Mutating an antibody Fv against a Peptoniphilus anaerobic ribonucleoside-triphosphate reductase activating protein

Target sequence: MNYGNYAQIRPLDVANGPGIRVSVFVTGCSRKCKNCFNEPYQDPSYGDPWTEETTKTLIEYLSRPEVAGLTLLGGEPMENTWLHKVLADVKKEIPTSVWIYSGFTFEEILADPEKLKLLEACDVLVDGPFVEAKKNLKLAFRGSENQRILDIPKSLKAHKAIKKERDD

Starting Fv: VH: EVQLVQSGAEVKKPGASVKVSCKASGYTDEEPGISWVRQAPGQRLEWMGYISPSGRIIKYNEKFTGRVTITRDTSASTAYMELSSLRSEDTAVYYCARFPHQVILFSDDDRDYWGQGTLVTVSS VL: DIQMTQSPSSLSASVGDRVTITCRASQDIHNFLNWYQQKPGKAPKLLLYYAFFSHSGVPSRFSGSGSGTDYTLTISSLQPEDFATYFCQQLSRIRITFGGGTKVEIK

Structure prediction before any mutation:
Amino acid sequence: MNYGNYAQIRPLDVANGPGIRVSVFVTGCSRKCKNCFNEPYQDPSYGDPWTEETTKTLIEYLSRPEVAGLTLLGGEPMENTWLHKVLADVKKEIPTSVWIYSGFTFEEILADPEKLKLLEACDVLVDGPFVEAKKNLKLAFRGSENQRILDIPKSLKAHKAIKKERDD
Amino acid sequence: EVQLVQSGAEVKKPGASVKVSCKASGYTDEEPGISWVRQAPGQRLEWMGYISPSGRIIKYNEKFTGRVTITRDTSASTAYMELSSLRSEDTAVYYCARFPHQVILFSDDDRDYWGQGTLVTVSS
Amino acid sequence: DIQMTQSPSSLSASVGDRVTITCRASQDIHNFLNWYQQKPGKAPKLLLYYAFFSHSGVPSRFSGSGSGTDYTLTISSLQPEDFATYFCQQLSRIRITFGGGTKVEIK
């Protein structure tokens, strides 16, 4: 299995999902969005190569009792489908919730077998590209109003996007 | 199909130790991570701890601090739970179990599995 | 630890009754909650996982609802084989906790 690159791992992150999370920022994004939050991370050669030792370190971070889960973001996680193996290895060792951010919509991910394989290992998807015209600083865990926070198990079972929040 | 088979019932005196075994079989990839849970007569289930498949991650409920040791022997596909300094309130049925994760909705091996339970009786 | 408060602790019901059992978590568990049925002398039996999904072979009269911290198990029409103890389990963290159980008895 060939791994890709990552920009950083934040072992204690309070900004990208509920509670204290371990956040993995991958690199590479073919969208080349103007005004992207993480423009340096668009270059797939930026950062460090992921290795088996990186996975072991991630498991140790996630095993800490204060950690609520794992968040995948950075460039474009759905263009880093090697993450499926990382998530499989992590979940074999410990239970953890997984949030994933993607510029692709749920519907686009469903249409791509490799992206779908990665999605099936996650619990919450924040989907959709950041849209400057719909920017809203009051939103929890998303930057613009077009983005959705989706319950992945329910959405996959129903074969349609279902919001995670109970007011949906 | 995954099975968890536990060692037989035990009768112990206060102050002694007990070691319960849990042998896993029928898994497709590698043996599962194992939780230990006990249930005293008429009481709720109480999580005691967890050991990962590799044995690298071991977690304990602090209620049992200093008295519980969880180990595994991967060559025998067997996990062990040892409870020391037994008291009468430790009389319970002890289970080993594998609990489902959300992802396991899509995998035959990731459903819940329970051992048959091991009654440990502590009496003077 | 995430505390699980389950109510009622017991109830009496007749065959055909609708039964509702609740679990409240001390913090958001994001639907990482299982429901179990346990009969005397037996290991628990999984009914529902991820708060809502039925385990294979579980009758459709068992359903789950809720979100965040508040979750409910409903038995729409109680059958003779449903007299048992029911409890919830949260597994949103590596440290697992269980509800205190609800004993459902014949009226």

The site comprised helical residues around Ser63, Lys92 and Glu93, loop residues including Pro95, and a patch from Asp151 to Lys157. Binder residues are marked HC (heavy chain) or LC (light chain) and numbered sequentially along each chain; unmarked residues are the target's. All structures, and every judgment of whether binding rose, fell or held, were computed rather than measured. Each step modified the reference, the best design up to that point.

Step 1. HC P53W + HC I57L + LC N31Q + LC R93I. HC Pro53 had rested against Lys92 and Glu93, and HC Ile57 against Ile59, Ser63 and Ile94. LC Asn31 had hydrogen-bonded to Asp151, and LC Arg93 had touched Ala68. Basically, the set pushed predicted binding sharply downward. No reliable complex emerged. Tryptophan may have crowded the target helix, but any of the four could have contributed.

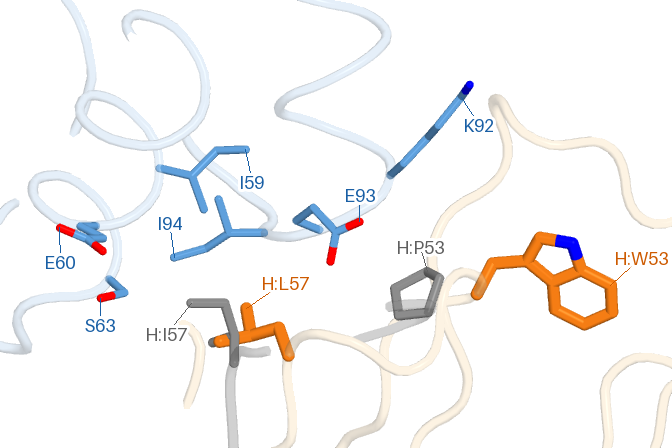
HC I57L and HC P53W near Ile59, Ser63, Lys92 and Glu93, with old side chains gray, new ones orange and target residues blue. Throughout, dashed lines are the polar contacts of just the one model drawn; the discussion ignores those that don't recur across predictions.

Step 2. HC D29S + HC Y50F + HC I57R + LC F53S. HC Asp29 had lacked a stable contact, HC Tyr50 had hydrogen-bonded to the Glu93 backbone, HC Ile57 had met Ile59, Ser63 and Ile94, and LC Phe53 had lain against Pro153 and Lys157. The computed verdict was greatly reduced binding. The placement was uncertain. Removing a bonding hydroxyl and two hydrophobic side chains plausibly cost too much.

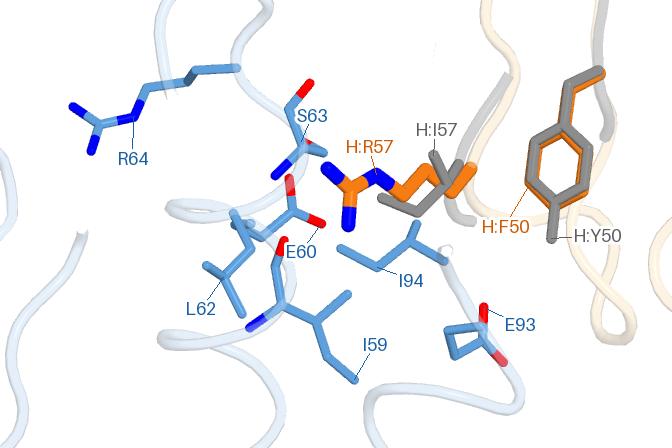
HC I57R and HC Y50F, overlaid on the reference pose, near Ile59, Ser63, Glu93 and Ile94.

Step 3. LC F53M + LC I94F. LC Phe53 had covered Pro153 and Lys157, and LC Ile94 had met Ile94 and Pro95. With this pair, the Fv was predicted to bind much less tightly. No dependable pose was found. Both replacements were hydrophobic, so shape probably mattered.

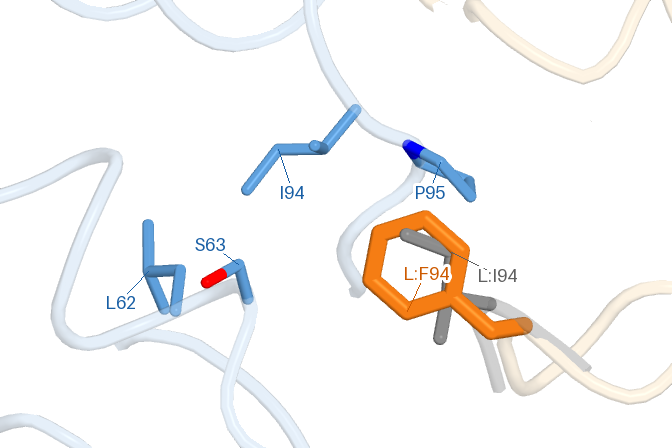
LC I94F beside Ser63, Ile94 and Pro95.

Step 4. HC S52T + LC F52K. HC Ser52 had hydrogen-bonded to Glu93, and LC Phe52 had leaned on Lys154. Built from the reference, this variant was the far weaker predicted binder. Its contacts could not be assigned. The new lysine may have repelled Lys154, or threonine's extra methyl may have disturbed the Glu93 bond.

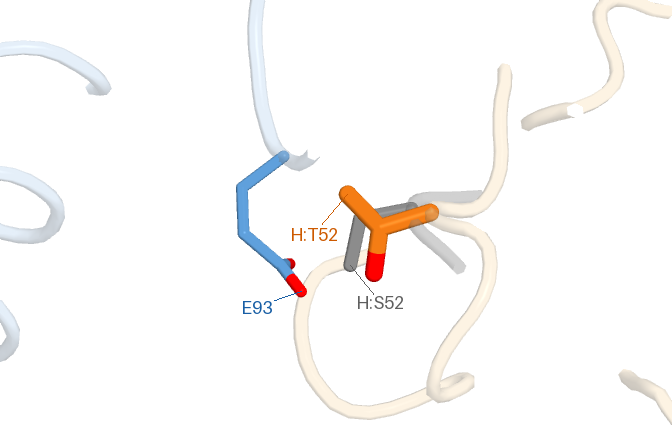
HC S52T, overlaid on the reference pose, beside Glu93.

Step 5. HC Y50R + HC I57Y. Both lay in CDR-H2, where HC Tyr50 had bonded to the Glu93 backbone and HC Ile57 had contacted Ile59, Ser63 and Ile94. So mutated, the Fv was expected to bind far less readily. Docking was unresolved. Arginine could have paired with Glu93 in principle, but perhaps neither replacement fitted the local geometry.

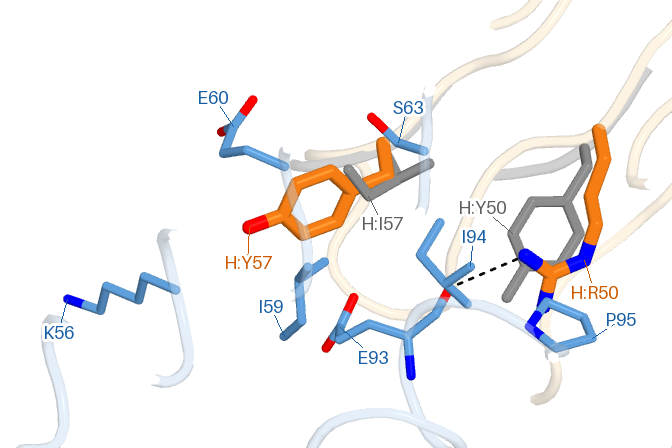
HC I57Y and HC Y50R near Ile59, Ser63, Glu93 and Pro95.

Step 6. LC F32N + LC Y50S. LC Phe32 had lain against Ser97 and Asp123, while LC Tyr50 had touched Pro153 and hydrogen-bonded to Asp151. In short, the pair drove modelled binding steeply down. No trustworthy pose remained. Small polar side chains presumably could not fill the space of two rings.

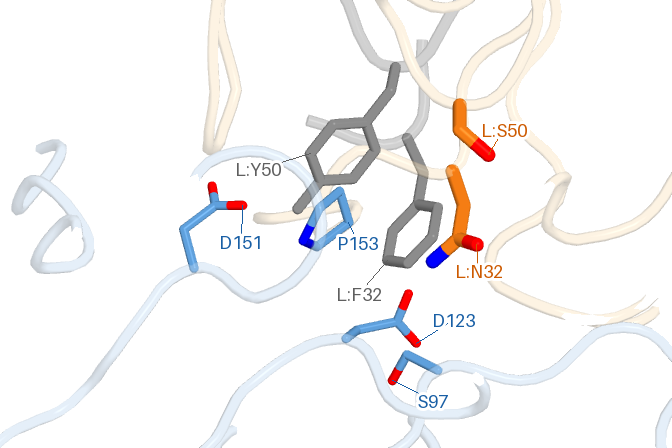
LC F32N and LC Y50S near Ser97, Asp123, Asp151 and Pro153.

Step 7. HC Y50L + HC S52D + HC K59I + LC F52L. HC Tyr50 and HC Ser52 had hydrogen-bonded to Glu93, HC Lys59 had bonded to the Ser63 backbone, and LC Phe52 had touched Lys154. The verdict was much weaker predicted binding. The complex was poorly defined. Likely causes were the removal of hydrogen-bond donors and an acid placed beside Glu93. The starting design remained the reference.

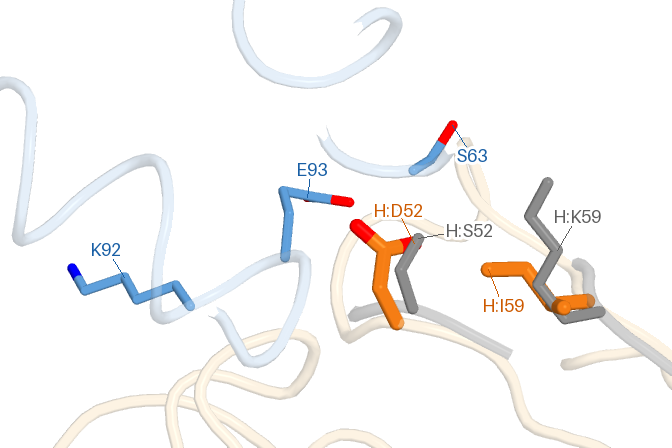
HC K59I and HC S52D, overlaid on the reference pose, near Ser63, Lys92 and Glu93.

Step 8. HC E31D + LC N31D. HC Glu31 had made no lasting contact, and LC Asn31 had hydrogen-bonded to Asp151. With these mutations, the modelled Fv appeared to bind more tightly, and it became the reference. LC Asp31 formed a salt bridge with Lys164, which apparently outweighed sitting near the like-charged Asp151. HC Asp31 still had no steady partner, making the LC mutation the likelier cause, though neither was tested alone.

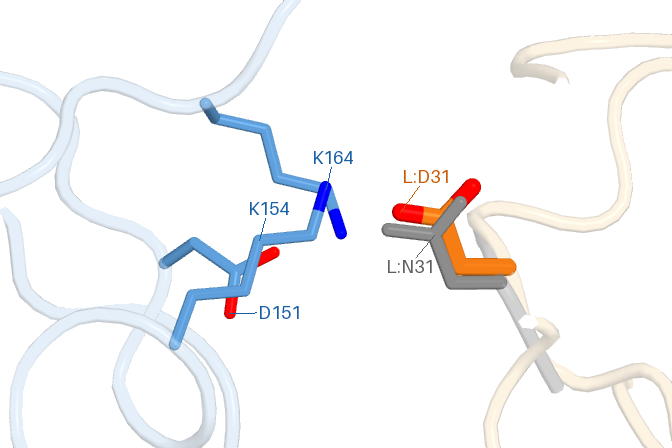
LC N31D among Asp151, Lys154 and Lys164.

Step 9. HC H101F + HC Q102T + HC I104F + LC R93G. HC His101 had touched Pro95, HC Gln102 Lys91, HC Ile104 Glu120, and LC Arg93 Ala68. This variant was predicted to be the weaker binder. The three CDR-H3 positions kept their partners, LC Gly93 only grazed Pro95, and LC Ile94 gained contact with Pro95. Losing the Ala68 contact may have hurt, but the contacts did not clearly explain the decline.

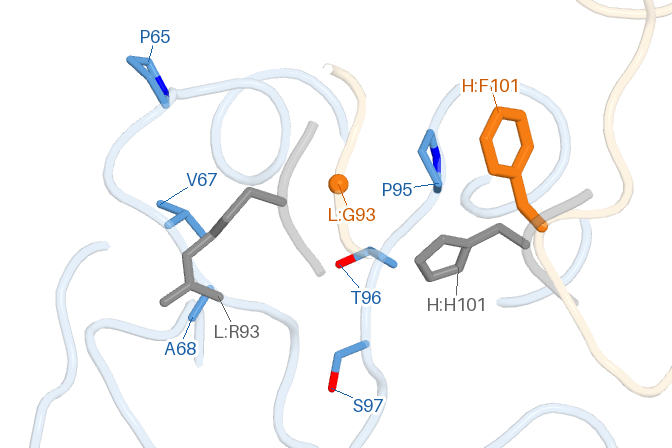
HC H101F and LC R93G near Ala68, Pro95 and Ser97.

Step 10. HC P53A + LC F52E. HC Pro53 had rested on Lys92 and Glu93, and LC Phe52 on Lys154. The Fv was now expected to bind more readily, and both mutations were carried forward. HC Ala53 made a backbone-to-backbone hydrogen bond with Lys92, plausibly using the amide hydrogen that proline lacks. LC Glu52 and LC Asp31 both formed salt bridges with Lys154, and HC Tyr50 reached Pro95, although HC Ile57 lost Ser63. Either mutation could have supplied the gain.

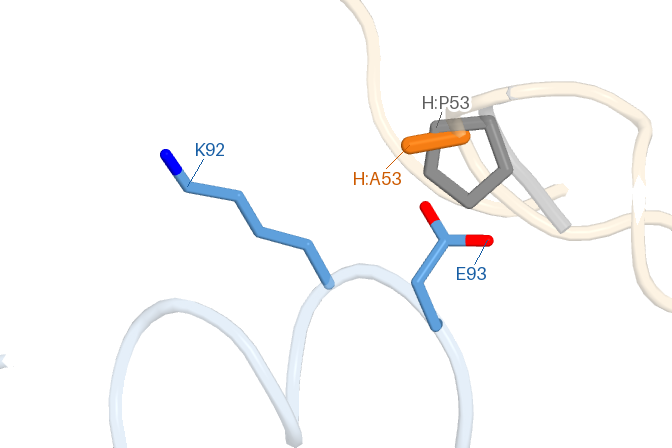
HC P53A beside Lys92 and Glu93.

Step 11. HC Q102T + LC F53L. HC Gln102 had hydrogen-bonded to Lys91 and the Glu120 backbone, and LC Phe53 had spanned Pro153, Lys154 and Lys157. Together, these pushed predicted binding downward. HC Thr102 held Lys91 but lost Glu120, and LC Leu53 merely brushed Pro153 and Lys157. The bridge from LC Asp31 to Lys154 also disappeared. New HC His101 contacts with Thr96 and Ser97 apparently could not offset the smaller side chains' reduced reach.

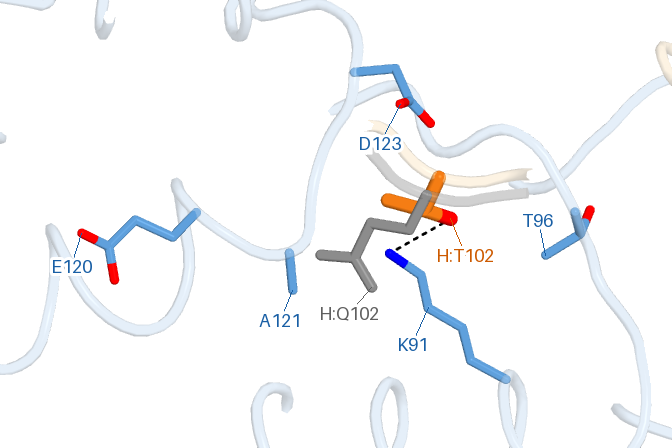
HC Q102T near Lys91, Glu120 and Asp123.

Step 12. HC G33N + HC S54A + HC I57V + LC R93K. HC Gly33 had skimmed Lys92, HC Ser54 had hydrogen-bonded to Glu93 through both backbone and side chain, HC Ile57 had touched Ile59, and LC Arg93 had touched Ala68. The computed verdict was reduced binding. HC Asn33 bonded to the Lys92 backbone and HC Arg56 paired with Glu93. However, HC Ala54 and HC Val57 made only glancing contacts, LC Lys93 made no steady one, and HC Ala53 lost Lys92. Loosening CDR-H2 probably outweighed the additions.

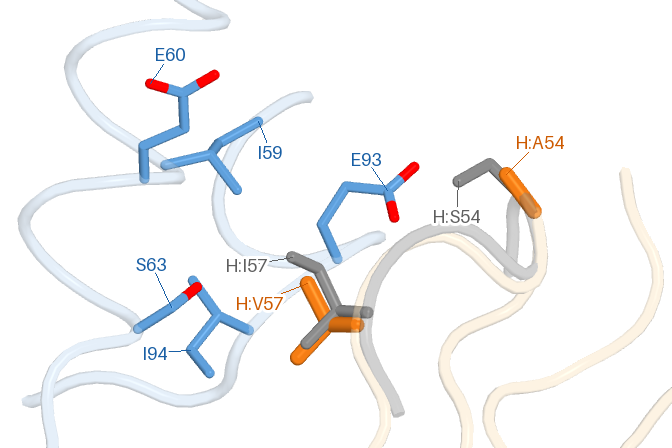
HC I57V and HC S54A near Ile59, Ser63, Glu93 and Ile94.

Step 13. HC Q102T + LC E52F. HC Gln102 had bonded to Lys91 and the Glu120 backbone, and LC Glu52 had paired with Lys154. With this combination, the Fv was predicted to bind less tightly. HC Thr102 only skimmed Asp123. The restored LC Phe52 still touched Lys154, but both salt bridges to that lysine were gone. This suggested that the charge pairing mattered, although HC Q102T had also featured in two earlier declines.

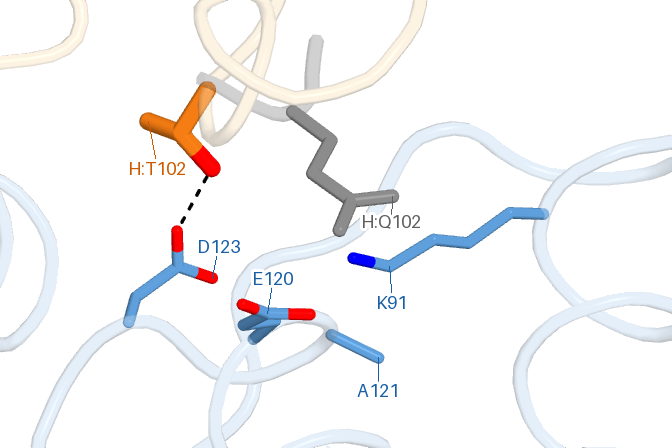
HC Q102T near Lys91, Glu120, Ala121 and Asp123.

Step 14. HC I57M + HC L105R + LC D28Y + LC Y50L. HC Ile57 had touched Ile59, and HC Leu105 had met Pro153, Leu156 and Lys157. LC Asp28 had lacked a stable partner, while LC Tyr50 had hydrogen-bonded to Asp151 and Lys164. This variant was by far the weaker predicted binder. The pose shifted: HC Met57 met Ser63, HC Arg105 paired with Glu120, LC Tyr28 touched Asp168, and LC Leu50 kept only Pro153. Hydrogen bonds from HC Ser54 and HC Gln102 were also lost. Giving up two anchors around Pro153 may have displaced the Fv.

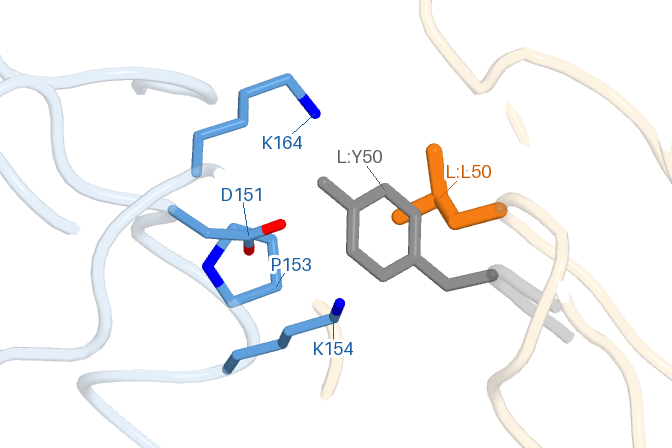
LC Y50L near Asp151, Pro153, Lys154 and Lys164.

Step 15. HC R56Y + HC P100V + HC I104F + LC I96F. HC Arg56 had just brushed Glu93, and the other three had no steady contacts in the reference. So mutated, the Fv was predicted to bind more readily, and it became the reference. HC Tyr56 hydrogen-bonded to Glu60, and HC Phe104 lay against Glu120, Pro153 and Leu156. LC Phe96 met Pro95, which LC Ile94 released, while HC Val100 had no stable partner. The rings probably filled unused space, but none was isolated, and HC I104F had also been part of step 9's decline.

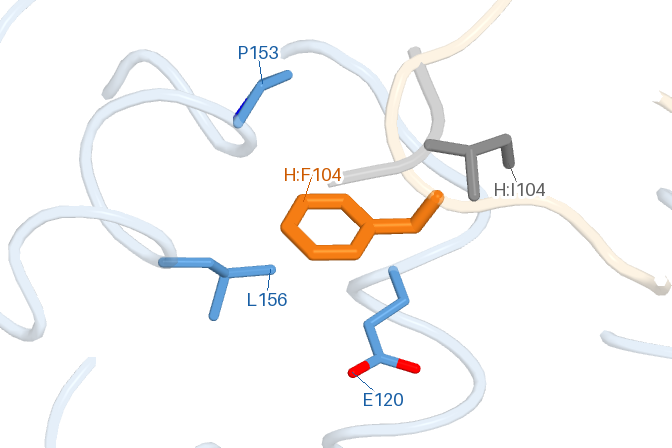
HC I104F against Glu120, Pro153 and Leu156.

The best design combined the mutations of steps 8, 10 and 15. Its interface was confidently modelled, and its predicted binding was far better than the starting design's.

Final Fv: VH: EVQLVQSGAEVKKPGASVKVSCKASGYTDEDPGISWVRQAPGQRLEWMGYISASGYIIKYNEKFTGRVTITRDTSASTAYMELSSLRSEDTAVYYCARFVHQVFLFSDDDRDYWGQGTLVTVSS VL: DIQMTQSPSSLSASVGDRVTITCRASQDIHDFLNWYQQKPGKAPKLLLYYAEFSHSGVPSRFSGSGSGTDYTLTISSLQPEDFATYFCQQLSRIRFTFGGGTKVEIK

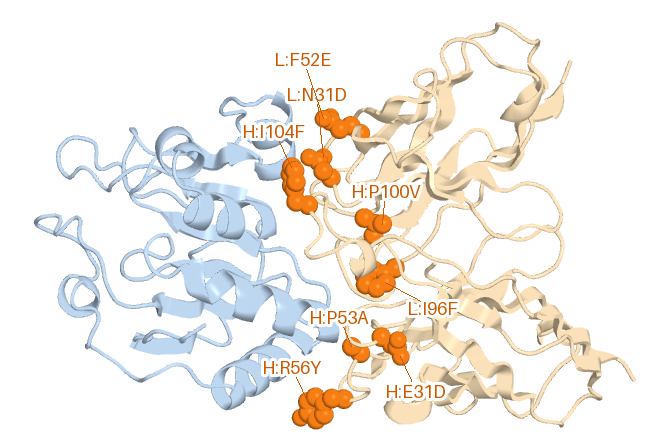
The final complex, with the target pale blue, the binder pale orange and side chains that differ from the start as orange spheres.

The predictions favored a CDR-H2 rich in hydrogen bonds: HC Tyr50, HC Ser52 and HC Ser54 for Glu93, HC Lys59 for Ser63, HC Tyr56 for Glu60, and a small residue with a free backbone amide at HC 53 for Lys92. They favored acids at LC 31 and LC 52 facing Lys154 and Lys164, and glutamine at HC 102 for Lys91. Elsewhere they favored aromatic rings: LC Tyr50, LC Phe53 and HC Phe104 around Pro153, LC Phe32 against Ser97 and Asp123, and LC Phe96 against Pro95.

Because mutations always came in groups, each preference remained an inference. The predictions argued against replacing either chain's Tyr50, HC Ile57 or LC Arg93, shortening HC Gln102, trading away the LC Phe53 ring, or placing like charges beside Lys154 or, at HC 52, beside Glu93.